Researcher: The target is diphthine–ammonia ligase, the enzyme that completes the diphthamide modification on elongation factor 2; the chain here may be only one domain of it. The binder is a 68-residue minibinder.
Target sequence: MIAAMWSGGKDSCLAVQRFVKSGGKVDRLICMLNENNTSRAHGLSMEALSRQSEAVGIEAVFGSSTWERYGDVLRRIIEELGIRRVIFGDIFLEEHRSWIESFCSKIDVRPVFPLWGDDTLSLAEEFVAEGFEAYIIAVRKDVDVPILSKKFDEELIETLVNAGIDPCGENGEFHTFVVDGPLFKRKVEFRFGRVWENEKYLGLEVTF
Starting binder sequence: DIDYYATVRGGKITLVVFLKDEDGRFRPVKIDHDRDDDDDDTLDETVERLLDRARERFENGDYEVREF

Co-folded model of the target and the binder:
């Protein structure tokens, strides 16, 4: 049983794409939610993530917890479903990788990092070149370029580079919602909803 | 507030909710649900109703004993 951590954004999608292209098969998407039942930084609902799951044809499992109990719920999912390998879309944040490796070691699970250490401009270009369609749905408040709601394409990548922003947003500068691409059997039809805001982010609801 | 996981396969939802009893032990409450094709509720709204059902079963003592 092989699962992938699924945020609904471009990095988790690209990680799965690379794994599948190398001959792998992903059996489950693991979607971890906060206590308000939305994805943590992306603000995506279970409905949005479920529609992605249906469109890619890979069954989803949702875990809900506080941040403090995140590892406990994730462990329960992994053990209950007999998951032995988990794909992570992490690129260069050493603290994240160290936590993941320690966590997985404790429960005898193999983490896989298909994107780790690659140049983020190259990864962003690969995502677009592969034919994925995605939109910016959350932007950190210190980002001073107007990218919310924009399609993640070559023009957007150029804007990010010119503004000195990591093109993959790996430092949390922005988050994406993927609606189409090579993994997708059909496009996820959606509309932008209300603007939401918290201490760090300005974002857009995704509705259907 | 409530730790849970939910598996979704087409219209079928299996929800497992972890609730502490008076002795501090986690007790799993399992709910299986089939969504109607013409159900207007989002998955989020459906899961909220299932969480309420799980709490009710817990209060009535209708749950499996499981150690975690």
């Amino acid at each position: 049983m092989i699962a992938a951590m699924w945020s609904g954004g471009k990095d988790s999608c690209l990680a799965v794409q690379r794994f599948v292209k190398s001959g792998g098969k992903v059996d489950r998407l693991i979607c971890m939610l906060n206590e308000n039942n939305t994805s943590r930084a992306h603000g995506l609902s279970m409905e949005a993530l479920s529609r992605q799951s249906e469109a890619v044809g890979i069954e989803a499992v949702f875990g809900s917890s506080t941040w403090e109990r995140y590892g406990d719920v994730l462990r329960r999912i992994i053990e209950e479903l007999g998951i032995r390998r988990v794909i992570f879309g992490d690129i260069f944040l050493e603290e994240h990788r160290s936590w993941i490796e320690s966590f997985c070691s404790k429960i005898d699970v193999r983490p896989v990092f298909p994107l780790w250490g690659d140049d983020t401009l190259s990864l962003a270009e690969e995502f677009v070149a592969e034919g994925f369609e995605a939109y910016i749905i959350a932007v950190r408040k210190d980002v001073d370029v107007p990218i919310l709601s924009k399609k993640f394409d070559e023009e957007l990548i150029e804007t990010l580079v010119n503004a000195g922003i990591d093109p993959c947003g790996e430092n949390g500068e922005f988050h994406t919602f993927v609606v189409d691409g090579p993994l997708f059997k059909r496009k996820v039809e959606f509309r932008f909803g209300r603007v939401w805001e918290n201490e760090k982010y300005l974002g857009l609801e995704v509705t259907f | 507030d409530i730790d849970y996981y939910a598996t979704v396969r087409g219209g079928k939802i299996t929800l497992v909710v972890f609730l502490k009893d008076e002795d501090g032990r986690f007790r799993p409450v399992k709910i299986d649900h089939d969504r109607d094709d013409d159900d207007d509720d989002t998955l989020d709204e459906t899961v909220e109703r299932l969480l309420d059902r799980a709490r009710e079963r817990f209060e009535n003592g209708d749950y499996e004993v499981r150690e975690f």
Where does the binder sit?

Modeller: It lies along the edge of a target strand, Ala60 to Ser64, between two helical regions. One side offers the target's Met46 and Glu47; the other is a helix with Arg69, Val73, Arg76, Ile77 and Glu80. The binder's first strand pairs with the target strand through its backbone. Binder Tyr4, Ala6 and Val8 point towards Phe62 and Met46, while Tyr5, Thr7 and Arg9 point towards Val61, the second helix and Glu59. The binder's first helix rests on Met46. All of this, structures and binding changes alike, comes from computer prediction; nothing has been measured at the bench.

Researcher: Start with V8L plus R66L. Binder Val8, in the first strand, packs on the target's Phe62 and pairs with Ala60 through its backbone. Binder Arg66, in the tail, makes no lasting contact. Is it correct to say that this candidate outperforms the current lead in predicted binding?

Modeller: Incorrect; its predicted performance is on par, so the starting design stays the lead. Leu8 keeps both contacts and Leu66 still touches nothing. Probably one greasy side chain simply replaces another against Phe62.

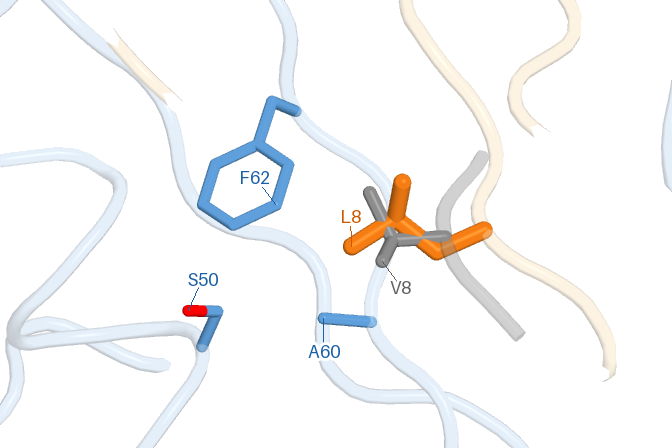
Close-up of V8L, with the old side chain gray, the new one orange and the target's Ser50, Ala60 and Phe62 blue. In every panel, a dashed line is a polar contact in that particular model; the text goes by what most predictions agree on, which may be fewer bonds.

Researcher: Next, T7V with P28R. Binder Thr7 packs on the target's Val61 from the first strand; binder Pro28, in the third strand, has no lasting contact. Does the pair lose or gain affinity relative to the current lead?

Modeller: It is predicted to gain affinity, and it becomes the current lead. Val7 packs on Val61 and also Leu81, Arg28 just reaches the target's Glu80, and binder Tyr5 now packs on Val61 and hydrogen-bonds to Glu80. A likely reason is that valine suits this greasy spot better than polar threonine, though the share owed to Arg28 is unknown.

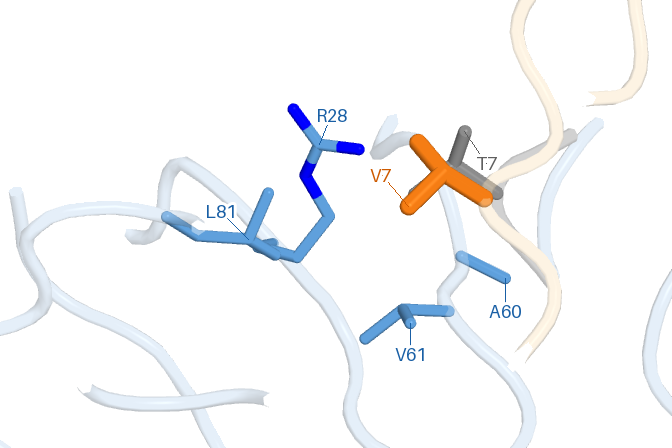
Close-up of T7V, with the target's Arg28, Ala60, Val61 and Leu81.

Researcher: Now A6Y and V8Y together. Binder Ala6 meets the target's Phe62 through its backbone only, and Val8 is as before. If both mutations were made, would you call the result a stronger or weaker binder?

Modeller: Weaker, by a large predicted margin; the lead is unchanged. Neither tyrosine settles into a position the model trusts, so there are no new contacts to describe. Two bulky rings may be too much for this side of the strand.

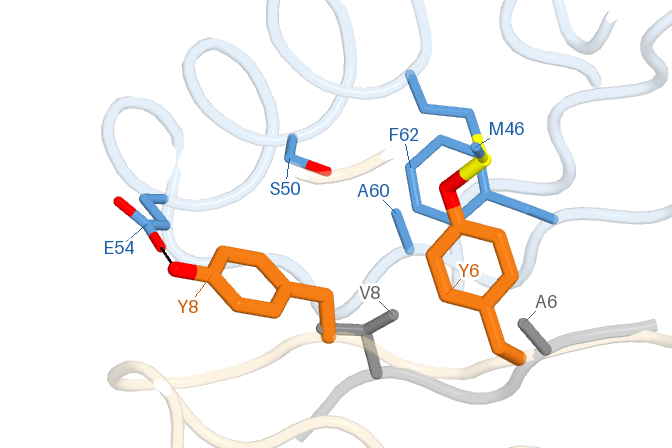
Close-up of A6Y and V8Y, with the target's Met46, Ser50, Glu54, Ala60 and Phe62.

Researcher: Then A6L and V47L. Ala6 still offers only its backbone pairing, and binder Val47, in the first helix, packs on the target's Met46. True or false: this candidate would outperform the current lead in predicted binding.

Modeller: False, it is predicted to underperform, and the lead stays. Leu6 gains packing on Met46 and Phe62, and Leu47 still packs on Met46. Yet Thr42 and Leu43 of the binder lose their contacts with Glu47. The larger side chains may push the helix slightly away, but the pair can't be separated.

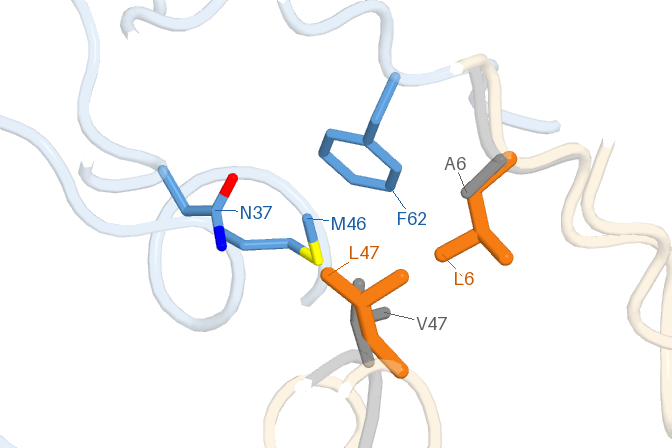
Close-up of A6L and V47L, with the target's Asn37, Met46 and Phe62.

Researcher: Take D3Y and A6I. Binder Asp3, just before the first strand, forms a salt bridge with the target's Arg69 and packs on Ser65 and Val73. Ala6 is unchanged from before. Is it correct that this candidate outperforms the current lead in the predictions?

Modeller: Incorrect; it is predicted to underperform badly, and isn't carried forward. Tyr3 moves to Val73 and Arg76, with a hydrogen bond to Arg76, and Ile6 packs on Met46 and Phe62. The loss of a negative charge facing Arg69 is a plausible cost, but Ile6 may contribute too.

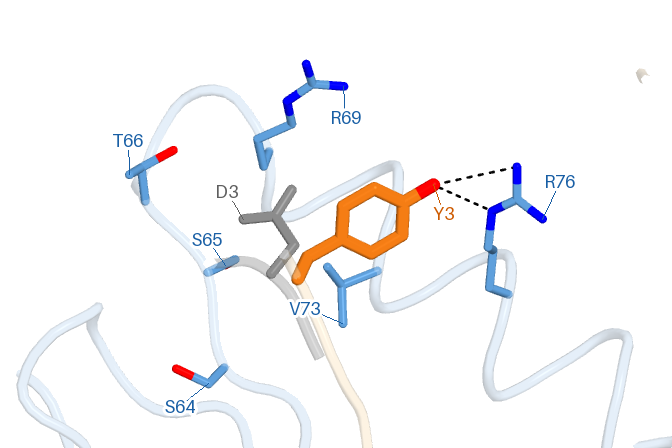
Close-up of D3Y, with the target's Ser64, Ser65, Thr66, Arg69, Val73 and Arg76.

Researcher: What about F18W and D44L? Binder Phe18, in the second strand, packs on the target's Arg76. Binder Asp44, at the start of the helix, hydrogen-bonds through its side chain to the backbone of Met46 and Glu47, though its charge sits near Glu47's. Does this candidate lose or gain affinity?

Modeller: Neither, by prediction; the lead remains. Trp18 still packs on Arg76. Leu44 gives up the hydrogen bonds and packs on Asn37 instead, while binder Asp3 gains a salt bridge with Arg76. Losing the hydrogen bonds may be offset by removing a negative charge near Glu47.

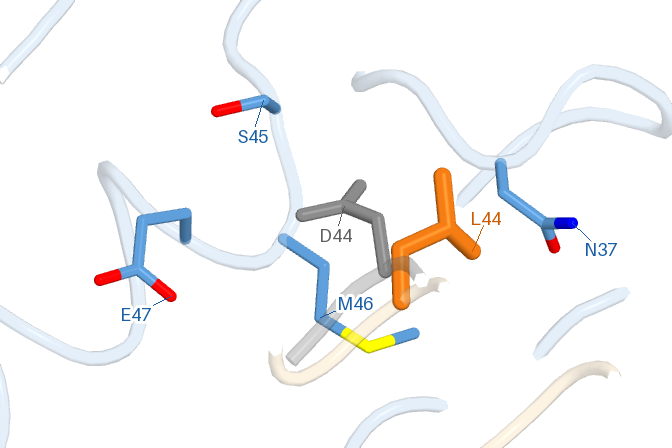
Close-up of D44L, with the target's Asn37, Ser45, Met46 and Glu47.

Researcher: Consider R9K and L19Y. Binder Arg9, in the first strand, packs on and forms a salt bridge with the target's Glu59, with the target's own Arg28 close by. Binder Leu19 has no contact that lasts. Stronger or weaker?

Modeller: Neither; the modelled binding is comparable, so the lead holds. Lys9 still packs on Glu59 but without a clear salt bridge, and Tyr19 stays out of contact. Keeping a positive charge near Glu59 may be enough.

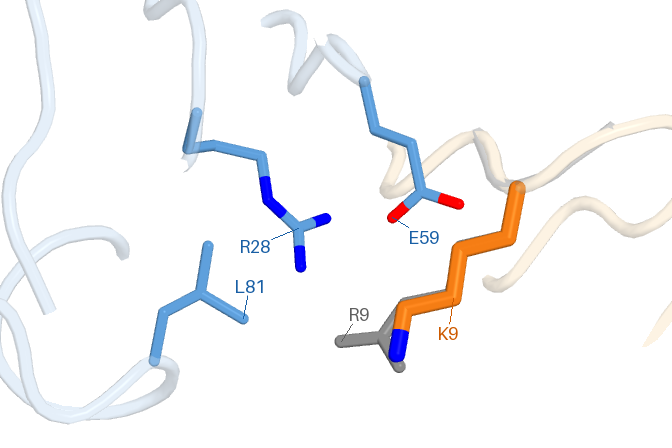
Close-up of R9K, with the target's Arg28, Glu59 and Leu81.

Researcher: Now Y4S and R66D. Binder Tyr4 packs on the target's Asn37, Met46 and Ser64, hydrogen-bonds to Asn37, and pairs with Ser64 through its backbone. Arg66 remains idle. True or false: this candidate would outperform the current lead in predicted binding.

Modeller: True, it is predicted to outperform it, and it takes over as the current lead. Ser4 keeps only the backbone pairing with Ser64. Asp66 forms a salt bridge with Arg76, and binder Phe68 packs on Arg75. A negative charge facing the arginines is the likelier benefit, though the mutations weren't separated.

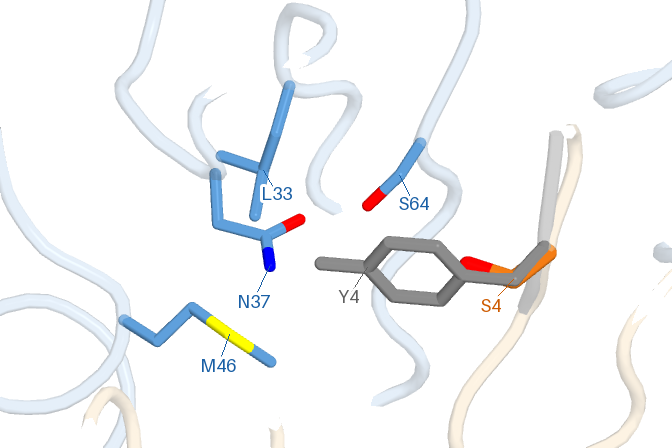
Close-up of Y4S, with the target's Leu33, Asn37, Met46 and Ser64.

Researcher: Next, F26W and H33Y, both in the third strand. Binder Phe26 packs on the target's Arg69; binder His33 does not engage the target. Is it correct to say this candidate outperforms the current lead?

Modeller: Incorrect; predicted performance is on par, and the lead stays. Trp26 packs on Arg69 just as Phe26 did, and Tyr33 remains unengaged. Either aromatic ring seems to serve against the arginine.

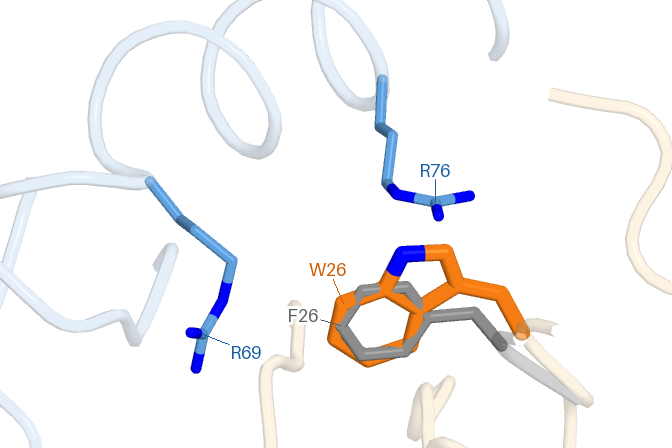
Close-up of F26W, with the target's Arg69 and Arg76.

Researcher: Then Y5H and R28I. Binder Tyr5 packs on the target's Val61, Ile77 and Glu80 and hydrogen-bonds to Glu80. Binder Arg28 now forms a salt bridge with Glu80, despite the target's Arg76 nearby. Does the pair lose or gain affinity?

Modeller: It is predicted to lose affinity, heavily, so the lead is kept. His5 holds the hydrogen bond to Glu80 but packs only on Ile77, and Ile28 has no lasting contact. Less greasy packing and a lost salt bridge could both matter.

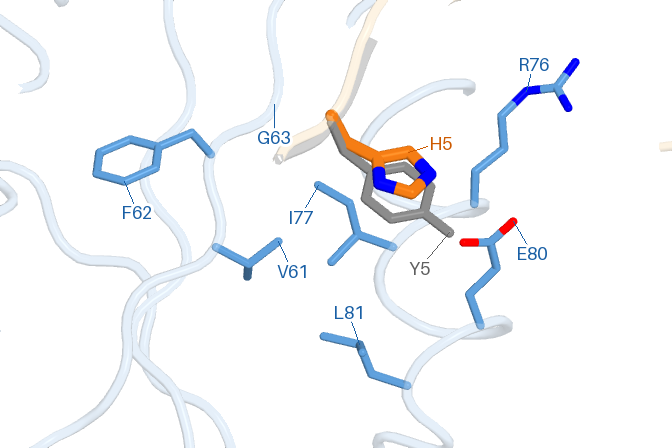
Close-up of Y5H, with the target's Val61, Phe62, Gly63, Arg76, Ile77, Glu80 and Leu81.

Researcher: Try L43Y and F68W. Binder Leu43, in the first helix, packs on the target's Met46 and Phe62, and its backbone hydrogen-bonds to Glu47. Binder Phe68, at the chain's end, packs on Asp72, Arg75 and Arg76. Would the result be a stronger or weaker binder?

Modeller: Weaker, and the predicted drop is large; the lead does not change. Tyr43 keeps Met46 and the backbone hydrogen bond, and adds Glu47, Ser50 and a hydrogen bond to Glu54, but no longer packs on Phe62. Trp68 repeats the contacts of Phe68. The bulkier, more polar tyrosine probably fits the greasy spot less well.

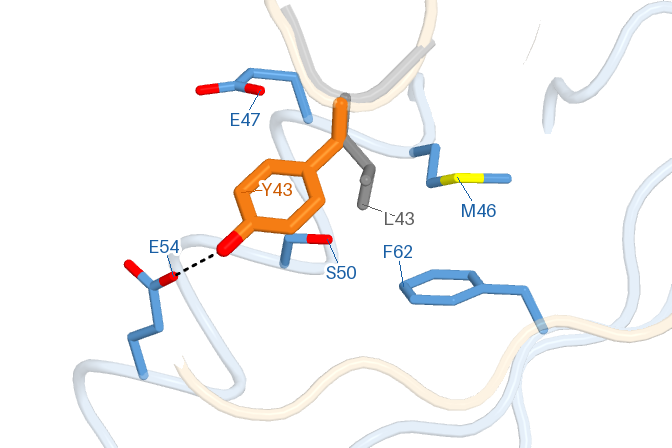
Close-up of L43Y, with the target's Met46, Glu47, Ser50, Glu54 and Phe62.

Researcher: Now A6R and F18L. Ala6 pairs by backbone with the target's Phe62, and Phe18 packs on Arg76. True or false: this candidate would outperform the current lead in the predictions.

Modeller: False, it is predicted to underperform, and the lead stands. The whole binder shifts. Arg6 packs on Arg76 and Ile77 and forms a salt bridge with Glu80, while Leu18 still packs on Arg76. The backbone pairings of Ala6 with Phe62 and Ser4 with Ser64 disappear. A long charged side chain probably cannot stay where alanine sat.

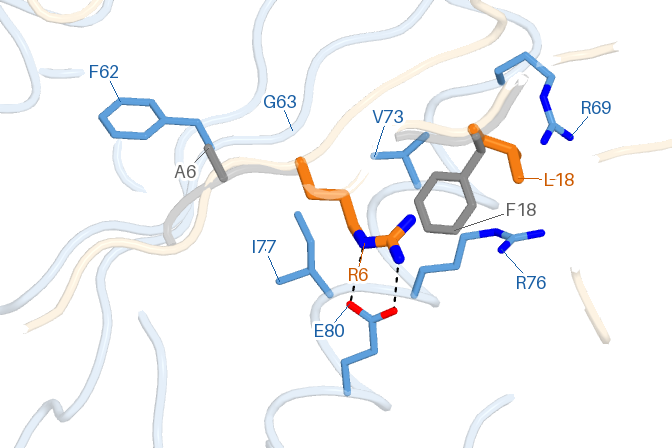
Close-up of A6R and F18L, with the target's Phe62, Gly63, Arg69, Val73, Arg76, Ile77 and Glu80.

Researcher: Back to position 5, with Y5I and R35H. Tyr5 has the Val61, Ile77 and Glu80 contacts already described; binder Arg35 only grazes the target's Glu47. Is it correct that this candidate outperforms the current lead?

Modeller: Incorrect; it is predicted to be on par, so nothing is carried forward. Ile5 packs on Arg76 and Ile77 without the hydrogen bond to Glu80, and His35 has no lasting contact. Greasy packing on Ile77 may make up for the lost hydrogen bond.

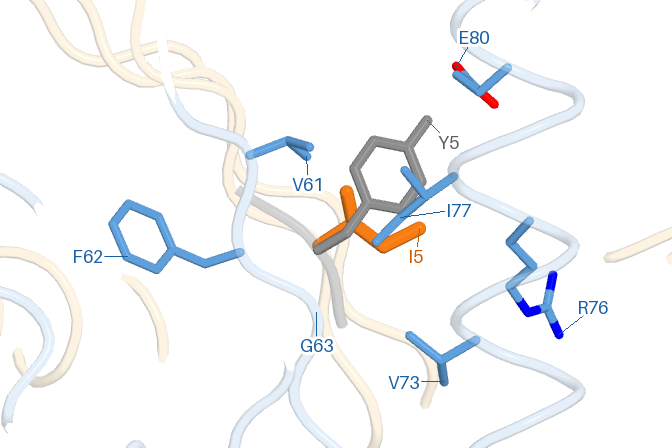
Close-up of Y5I, with the target's Val61, Phe62, Gly63, Val73, Arg76, Ile77 and Glu80.

Researcher: What of D1S and I2P, at the very start of the chain? Binder Asp1 packs on and forms a salt bridge with the target's Arg69; binder Ile2 lightly brushes Ser64 and Arg69. Does the candidate lose or gain affinity?

Modeller: It is predicted to gain affinity and becomes the current lead. Ser1 packs on Glu35 and hydrogen-bonds to its backbone through both side chain and backbone. Pro2 only grazes Ser64. Removing a negative charge may help the chain's start settle beside Glu35, but Pro2's share is unclear.

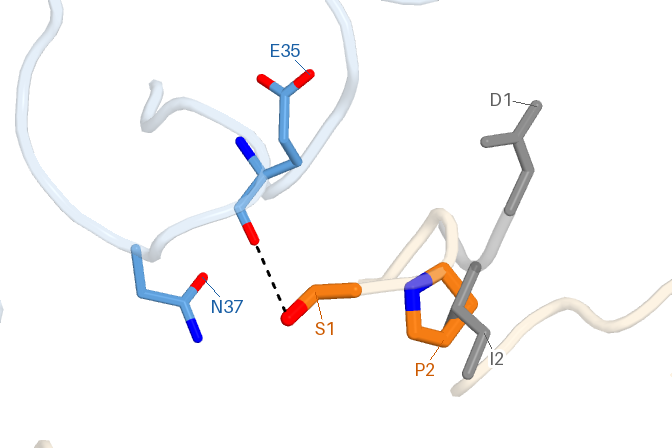
Close-up of D1S and I2P, the old binder laid onto the new pose, with the target's Glu35 and Asn37.

Researcher: Next, D44E and L51Q. Asp44 still hydrogen-bonds to the backbone of the target's Met46 and Glu47; binder Leu51, further along the helix, brushes Asn37. Stronger or weaker?

Modeller: Weaker, with a large predicted loss, so the lead stays. Glu44 packs on Met46 but makes neither hydrogen bond, and Leu43's backbone hydrogen bond to Glu47 goes too. Gln51 still makes only light contact. The longer glutamate seems to keep the unwelcome charge near Glu47 without the compensating hydrogen bonds.

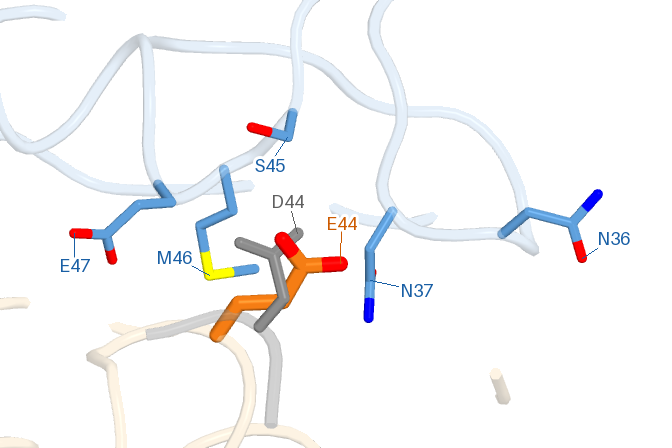
Close-up of D44E, with the target's Asn36, Asn37, Ser45, Met46 and Glu47.

Researcher: Now S1G and S4W. Ser1 holds the target's Glu35 as just described, and Ser4 pairs with Ser64 by backbone alone. True or false: this candidate would outperform the current lead in predicted binding.

Modeller: False, the two are predicted to tie, and the lead is kept. Gly1 loses Glu35 and only skims Arg69. Trp4 packs on Leu33, Met46, Phe62 and Ser64 and keeps the backbone pairing. Trp4's added packing may offset what Gly1 gives up, though the pair leaves that open.

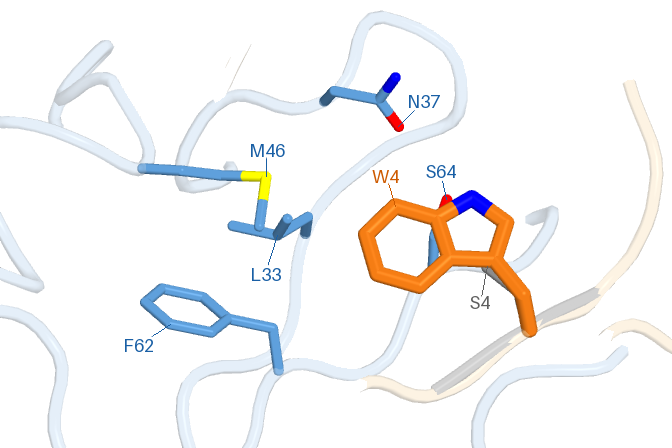
Close-up of S4W, with the target's Leu33, Asn37, Met46, Phe62 and Ser64.

Researcher: And R9V with D66F? Arg9 has its salt bridge with the target's Glu59, and Asp66 has one with Arg76. Is it correct to say this candidate outperforms the current lead?

Modeller: Incorrect; it is predicted to underperform, and the lead is unchanged. Val9 still packs on Glu59 and Phe66 on Arg76, but both salt bridges are gone, as are Tyr5's contacts with Val61 and Glu80. Losing two matched charges is the likely cost, without showing which matters more.

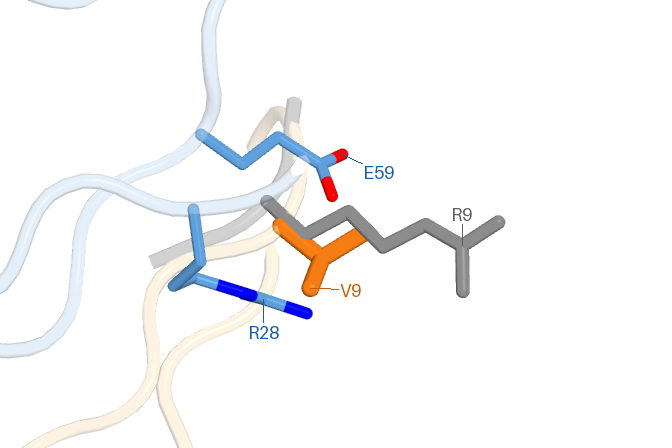
Close-up of R9V, with the target's Arg28 and Glu59.

Researcher: Which design is best overall, then?

Modeller: The one carrying T7V, P28R, Y4S, R66D, D1S and I2P. It is predicted to bind far better than the starting design, and its modelled interface is confident. Whether it really binds is unknown.
Final binder sequence: SPDSYAVVRGGKITLVVFLKDEDGRFRRVKIDHDRDDDDDDTLDETVERLLDRARERFENGDYEVDEF

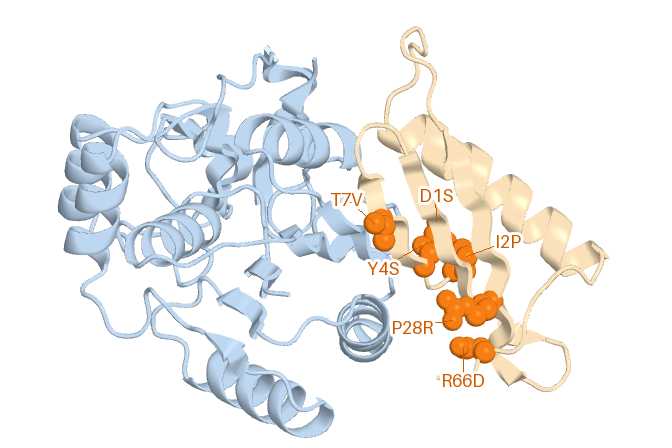
The whole final complex, target pale blue and binder pale orange, with the side chains that differ from the start as orange spheres.

Researcher: So what does this target want from a binder?

Modeller: The predictions favor a strand paired along Ala60 to Ser64, with a small residue at position 6. Tyrosine, leucine, isoleucine and arginine there all sit in losing pairs, even when they add contacts. Position 8 takes valine or leucine; tyrosine failed there, but alongside A6Y. Valine at 7 suits Val61 and Leu81, and position 5 accepts tyrosine or isoleucine, whereas histidine fell in a pair that also lost Arg28.

Charges should answer the target's own. The predictions favor a positive residue at 9 for Glu59, arginine at 28 for Glu80, and aspartate at 3 and 66 for Arg69 and Arg76, though each case rests on paired mutations. Aromatic rings at 18 and 26 sit well on those arginines.

On the helix, keep leucine at 43 against Met46 and Phe62. At 44, aspartate is the safe choice: leucine tied, while glutamate was in a heavily losing pair. Serine works at 1 and 4, but neither looks strictly required, since glycine and tryptophan there together tied.

Above all, avoid bulk at position 6, and don't count on extra contacts alone: several candidates gained them and were still predicted to bind worse.